The target was a bacterial nucleotidyltransferase-like protein, possibly a single domain of it. Its site spanned a largely hydrophobic patch of helix and strand, with neighbouring loops and several acidic side chains. The binder was a 93-residue minibinder.

Target sequence: MDIRVEEKEYKTLLEKELERITAELKKLGAEKILLFGSYAAGREDLFTDLDIIAVLKSDLPFIERVGFIYRKIVPKVAADILVYTPEEWQTVKEKPFFKRAAAEGRVLYEKVGNGRG

Starting binder: QSLELIEKKMKYDEQFVVFRALAIKAKADGDEEGAKEAEAKVLEIAKKVVKGMSKEDRKIFLEILELYEKGEEEKIDKILLNKIFQRALREYN

This is the structural model for those sequences.
């Protein structure tokens, strides 16, 4: 098998899947979507292709939000999708971890008026 | 209560991503012990998934792990790794 053909095909799959996941999160009411982690920073992670933070309203606890989003989206690639409520995000966005995620990552979507994450 | 929810109500592919998310959250919170605990759960699920692989897929997975342990990550076919692991994870459910 030609490894270069398969590698290009997988990169195309990642790009298409990122676009699809972003669209689905918007439909679910996301106010902000941030790509971060190894993919965004060009670093290796053996088990993850995409790391995403979504900010959206939810009455579910953190664990159930992650499970719910995973079931709704059903990623076709290895994706970690963390879900924070807008209230939680206002607090955690100033922590060093999330400042680094924003600095090394890319904001994929943000509603008008949310400003910097 | 959270572990019971995950283990009783979630399929293994969902459990895997939930425990990974918990590890990331714990790191973000400065909770190193919580991160280690969540990572241990991720590893536990990975081991079960490997045991359920076809003999062909398991051989490939183990060869990839050998490269990883040697520090030869540039030789790892991550595309192949992700294909066989994700297939096995979903089928293990």
């Amino acid at each position: 098998m030609d490894i270069r053909v398969e590698e290009k095909e997988y990169k195309t799959l990642l790009e298409k899947e990122l676009e699809r996941i972003t669209a689905e999160l918007k439909k679910l009411g996301a106010e902000k979507i941030l790509l971060f982690g190894s993919y965004a920073a060009g670093r290796e992670d053996l088990f993850t292709d995409l790391d995403i933070i979504a900010v959206l309203k939810s009455d579910l606890p953190f664990i159930e939000r992650v499970g719910f989003i995973y079931r709704k989206i059903v990623p076709k690639v290895a994706a970690d999708i963390l879900v924070y409520t807008p209230e939680e995000w206002q607090t955690v966005k100033e922590k060093p971890f999330f400042k680094r995620a924003a600095a090394e990552g890319r904001v994929l979507y943000e509603k008008v008026g949310n400003g910097r994450g | 209560q959270s572990l019971e929810l995950i283990e009783k109500k979630m399929k293994y592919d969902e459990q895997f991503v939930v425990f990974r998310a918990l590890a990331i959250k714990a790191k973000a919170d400065g909770d190193e012990e919580g991160a280690k605990e969540a990572e241990a759960k991720v590893l536990e699920i990975a081991k079960k998934v490997v045991k359920g692989m076809s003999k062909e897929d398991r051989k490939i997975f183990l060869e990839i792990l050998e490269l990883y342990e040697k520090g030869e990550e540039e030789k790892i076919d991550k595309i192949l790794l992700n294909k066989i692991f994700q297939r096995a994870l979903r089928e293990y459910n």

All structures and outcomes here came from computational prediction, and none was measured at the bench. Each round made two swaps in the parent, the best design up to then. Below, "position" always refers to the binder, while names such as Y70 refer to the target.

## Round 1: positions 14 and 78

The swaps were E to S at position 14 and K to F at position 78. The helix 2 glutamate had lain against G67 and Y70 and formed a salt bridge with R71; the helix 5 lysine had hydrogen-bonded to the D45 backbone. The pair was predicted to be severely damaging and was dropped. No reliable binding mode emerged, possibly because two polar anchors went at once.

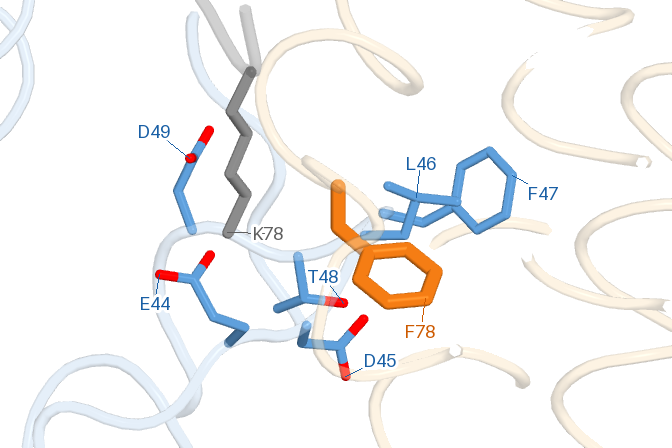
K to F at position 78, overlaid on the parent's pose near D45 and L46, with the old side chain gray, the new one orange and target residues blue. Throughout, dashed lines are the polar contacts of just the one model drawn; the discussion ignores those that don't recur across predictions.

## Round 2: positions 82 and 86

Helix 5 received N to K at position 82 and Q to L at position 86. The asparagine had hydrogen-bonded to D49, while the glutamine only grazed A78. This variant scored above the parent and replaced it. The lysine formed a salt bridge with D49, bonded to the D45 backbone and lay along L46 and F47; the leucine met K76 and V77. Either charge pairing or added packing could have explained the gain.

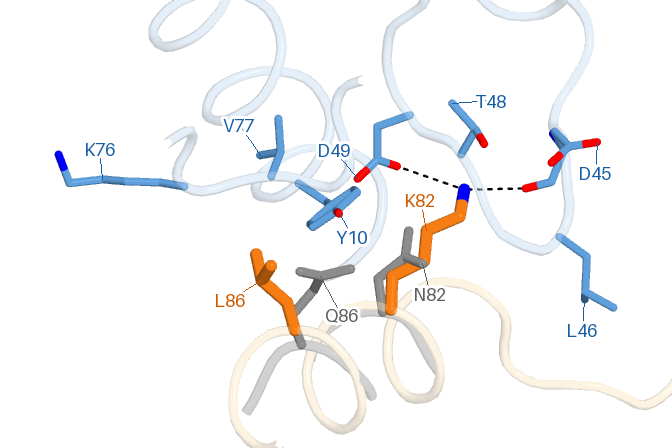
N to K at position 82 and Q to L at position 86, with D45, D49, K76 and V77.

## Round 3: positions 20 and 21

Helix 2 took R to H at position 20 and A to I at position 21. The arginine had a salt bridge to D80 and a hydrogen bond to T48, and the alanine sat against F62, V66 and L82. The swaps were predicted to be tolerated, with no real gain, so the parent stayed. Histidine hydrogen-bonded to D80, and isoleucine additionally reached D80 and I81, perhaps offsetting the lost salt bridge.

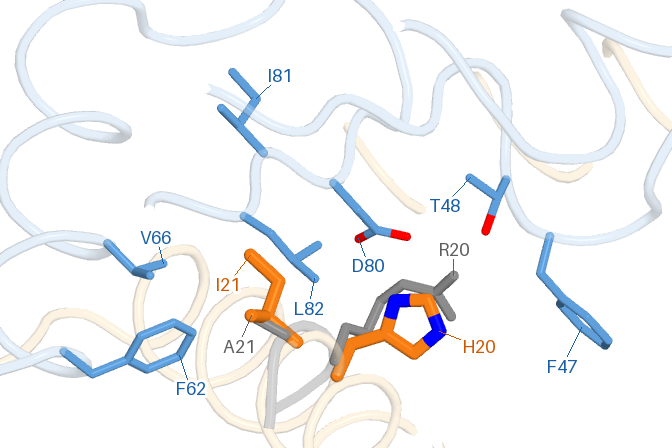
R to H at position 20 and A to I at position 21, with F62, V66, D80 and L82.

## Round 4: positions 20 and 21

R to T at position 20 and A to M at position 21 replaced the same D80-binding arginine and the alanine facing F62, V66 and L82. The result was expected to reduce affinity and was set aside. Methionine touched the same residues as isoleucine had, but threonine scarcely reached D80, suggesting that the missing polar link mattered.

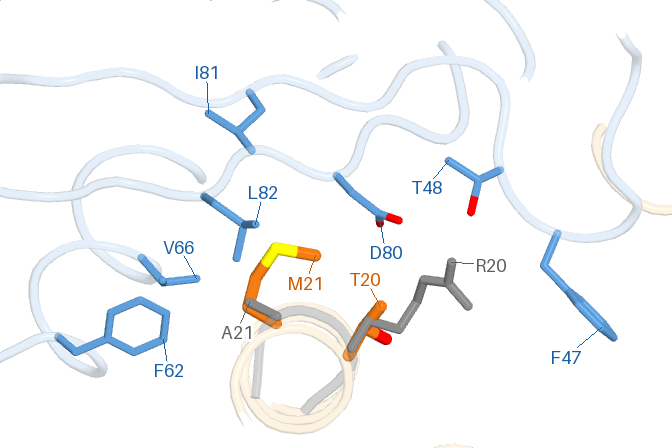
R to T at position 20 and A to M at position 21, near T48, V66, D80 and L82.

## Round 5: positions 20 and 82

R to L at position 20 came with K to R at position 82. The outgoing residues had formed salt bridges with D80 and D49, respectively. The design scored far below the parent and was discarded. The new arginine kept the D49 bridge and bonded to the backbone of D45, L46 and T48, whereas leucine only brushed T48 and D80. Leaving D80 without its partner seemed the likelier cause.

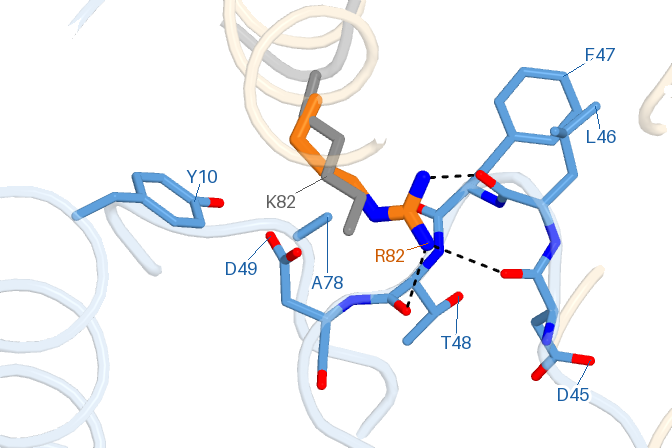
K to R at position 82, beside D45, L46, T48 and D49.

## Round 6: positions 14 and 82

The swaps were E to D at position 14, which had paired with R71, and K to W at position 82, which had paired with D49. A large drop in affinity was expected, and neither was kept. The model could not place the binder with confidence. Aspartate may have been too short despite its matching charge, or tryptophan unsuited to the acidic loop.

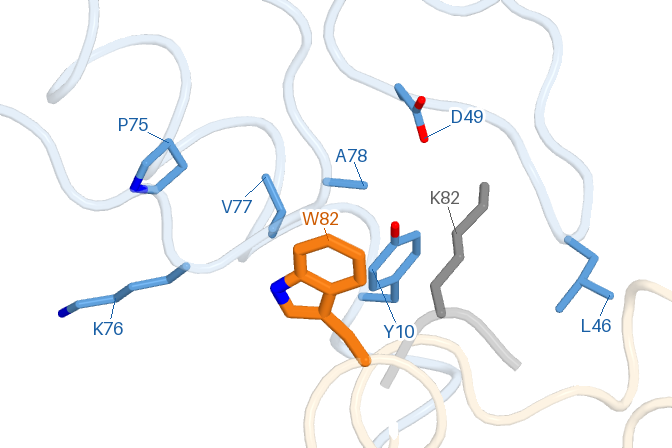
K to W at position 82, near L46, D49, V77 and A78.

## Round 7: positions 18 and 25

V to W at position 18 and K to F at position 25 altered helix 2, where valine had touched I63 and V66 and lysine had rested on F62. The combination was predicted to be highly damaging and went no further. Tryptophan kept valine's partners, but phenylalanine moved to Y84. Position 13 lost its hydrogen bond to Y70, position 14 its packing there, and position 21 its contact with F62, as though the added bulk had displaced the helix.

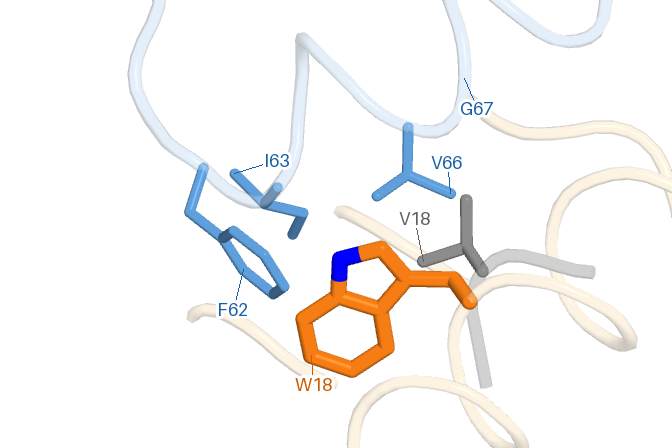
V to W at position 18, against F62, I63, V66 and G67.

## Round 8: positions 14 and 20

E to W at position 14 and R to E at position 20 replaced the partners of R71 and D80. The variant scored far below the parent, which was retained. No trustworthy pose was found. Removing both salt bridges probably hurt, and a glutamate facing D80 would be expected to repel it.

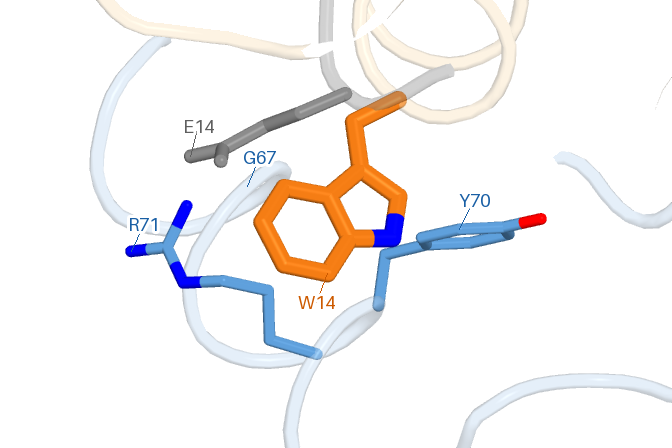
E to W at position 14, with G67, Y70 and R71.

## Round 9: positions 16 and 79

F to Y at position 16 accompanied I to K at position 79. The phenylalanine had no consistent target contact in this parent; the helix 5 isoleucine lay against E6, E7 and Y10. The pair was predicted to be advantageous and was carried forward. Tyrosine also made no lasting contact, while lysine stayed on Y10 and formed salt bridges with E7 and E44. Charge complementarity was a plausible reason, though the lysine was not tested alone.

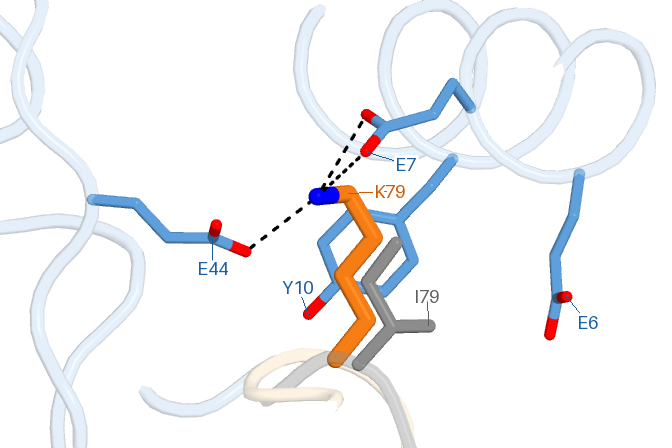
I to K at position 79, among E6, E7, Y10 and E44.

## Round 10: positions 21 and 79

The swaps were A to T at position 21, facing F62, V66 and L82, and K to Y at position 79, which had bridged to E7 and E44. Together they were expected to reduce affinity, so the parent stood. Threonine touched D80 but lost F62. Tyrosine packed against E7 and Y10 and hydrogen-bonded to E44. A hydroxyl in a hydrophobic patch, the lost charge, or both may have been responsible.

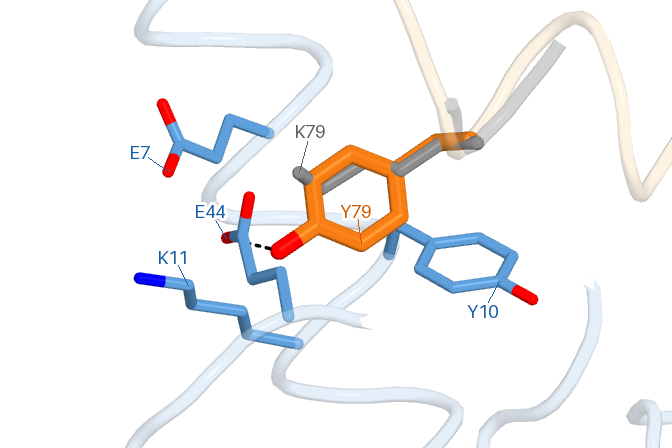
K to Y at position 79, beside E7, Y10 and E44.

## Round 11: positions 3 and 81

L to F was made at both position 3 and position 81. The first leucine, in helix 1, had no regular target contact; the second, in helix 5, touched L46. The variant was expected to enhance affinity and became the parent. Position 3 still made no steady contact, but the ring at position 81 covered both L46 and F47, so broader hydrophobic packing probably helped.

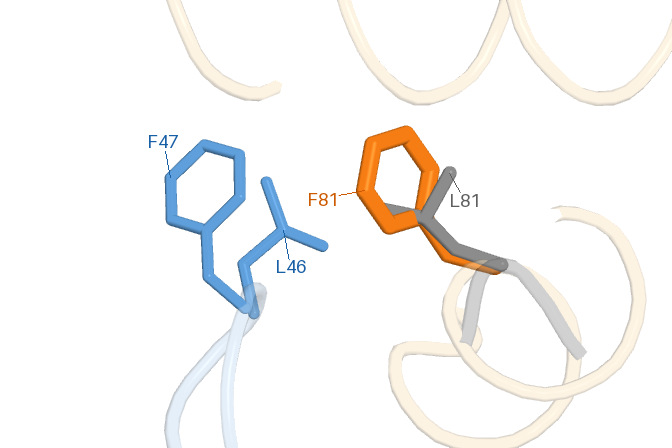
L to F at position 81, with L46 and F47.

## Round 12: positions 5 and 79

L to F at position 5 joined K to I at position 79. The helix 1 leucine had no persistent contact, while the lysine touched E7 and Y10 and bridged to E44. The design scored about level with the parent and was not adopted. Phenylalanine reached E64, and isoleucine kept only Y10. Either the new contact compensated or the E44 bridge was worth little here.

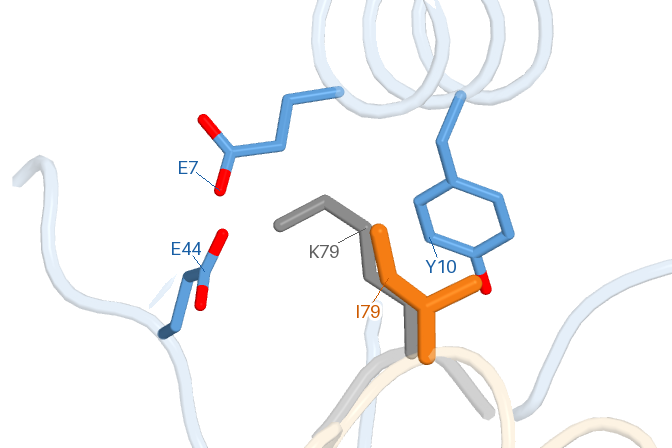
K to I at position 79, near E7, Y10 and E44.

## Round 13: positions 26 and 90

The swaps were A to L at position 26 and R to K at position 90. The helix 2 alanine lacked stable target contacts; the helix 5 arginine hydrogen-bonded to Y70 and the P75 backbone. The pair was predicted to be tolerated without improving matters, and the parent remained. Leucine found no partner, and lysine only skimmed Y70, V74 and P75, suggesting that the arginine's bonds were dispensable.

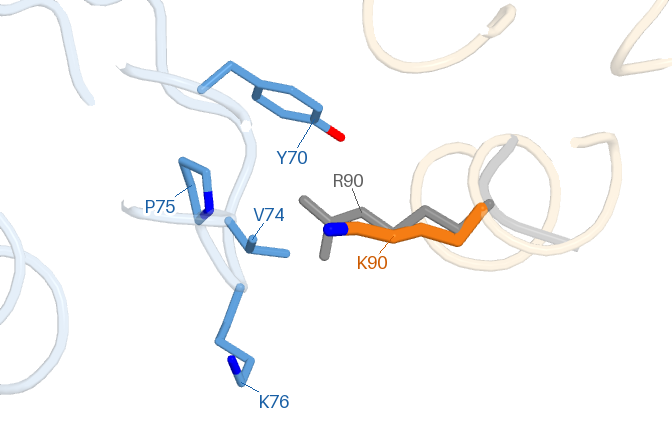
R to K at position 90, near Y70, V74 and P75.

## Round 14: positions 79 and 82

K to I at position 79 and K to N at position 82 restored the starting residues. The lysines had bridged to E44 and D49, the second also bonding to the D45 and T48 backbone. This scored below the parent and was dropped. Isoleucine touched only Y10; asparagine hydrogen-bonded to D49 and met A78 but lost the backbone bonds. Since round 12 had accommodated the isoleucine, position 82 was the likelier source of the loss.

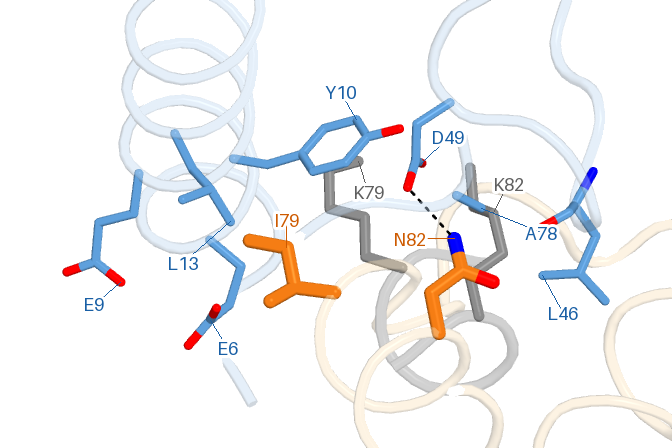
K to I at position 79 and K to N at position 82, with Y10, D49 and A78.

## Round 15: positions 79 and 82

K to Y at both position 79 and position 82 replaced the same partners of E44 and D49. The predicted effect was damaging, and the lysines stayed. The first tyrosine lay against Y10 and L13; the second turned to K76, V77 and A78, bonding to the V77 backbone. These contacts apparently did not make up for leaving the acidic loop.

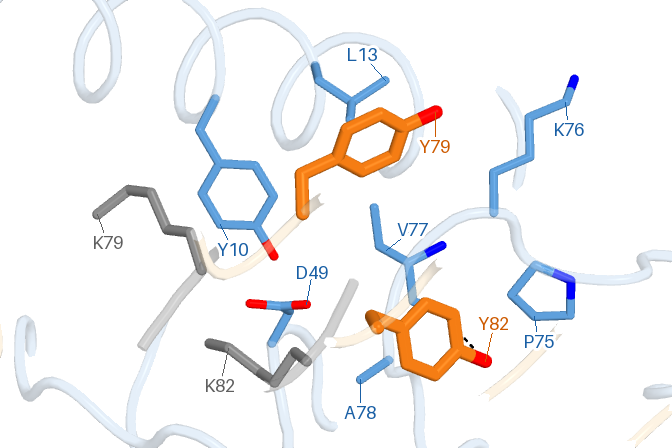
K to Y at positions 79 and 82, with Y10, L13, D49 and V77.

## Round 16: positions 29 and 86

D to G at position 29 was combined with L to S at position 86. The helix 2 aspartate had a salt bridge to K95, and the leucine rested on V77. Affinity was expected to fall, and the swaps were not kept. Glycine hardly touched K95, and serine made no sustained contact. Either loss could have mattered, and glycine may also have weakened the helix.

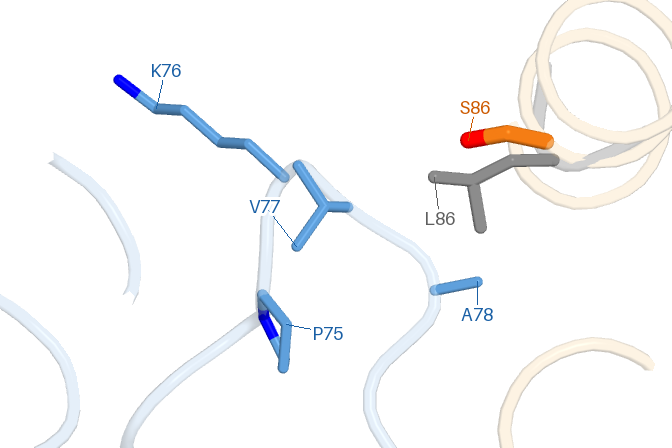
L to S at position 86, beside K76, V77 and A78.

## The resulting design

The round 11 design was the best overall. It scored far above the start and had a confidently predicted interface. It carried L to F at positions 3 and 81, F to Y at position 16, I to K at position 79, N to K at position 82 and Q to L at position 86.

Final binder: QSFELIEKKMKYDEQYVVFRALAIKAKADGDEEGAKEAEAKVLEIAKKVVKGMSKEDRKIFLEILELYEKGEEEKIDKKLFKKIFLRALREYN

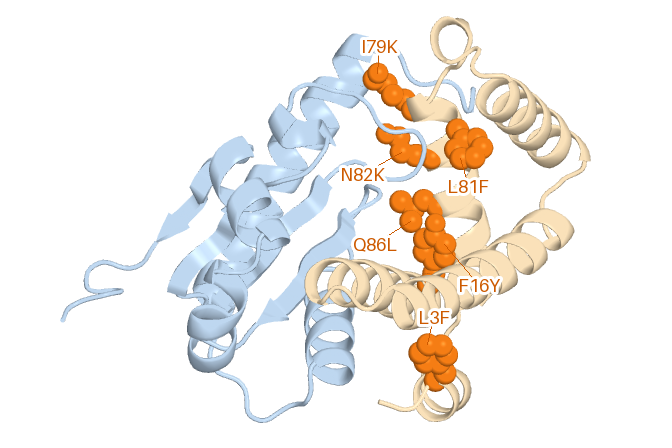
The final complex, with the target pale blue, the binder pale orange and side chains that differ from the start as orange spheres.

## What the target wanted

Because swaps came in pairs, preferences at single positions remained inferences. On helix 2, the predictions favored glutamate at position 14 opposite R71 and a partner for D80 at position 20, either arginine or, alongside isoleucine at position 21, histidine. Aliphatic residues at positions 17, 18, 21, 22, 24 and 28 covered the patch of F62, I63, V66, Y70, L82, F97 and F98, with aspartate at position 29 meeting K95.

On helix 5, they favored lysine at position 82 for D49 and the nearby backbone, phenylalanine at position 81 over L46 and F47, and leucine at position 86 against V77. Lysines at positions 78 and 79 suited the acidic surroundings of E44, although positions 79 and 90 showed some latitude.

The predictions argued against replacing the glutamate at position 14, leaving D80 unpaired or facing an acid, adding large rings at positions 18 and 25 together, and putting aromatics in place of the helix 5 lysines at positions 78, 79 and 82.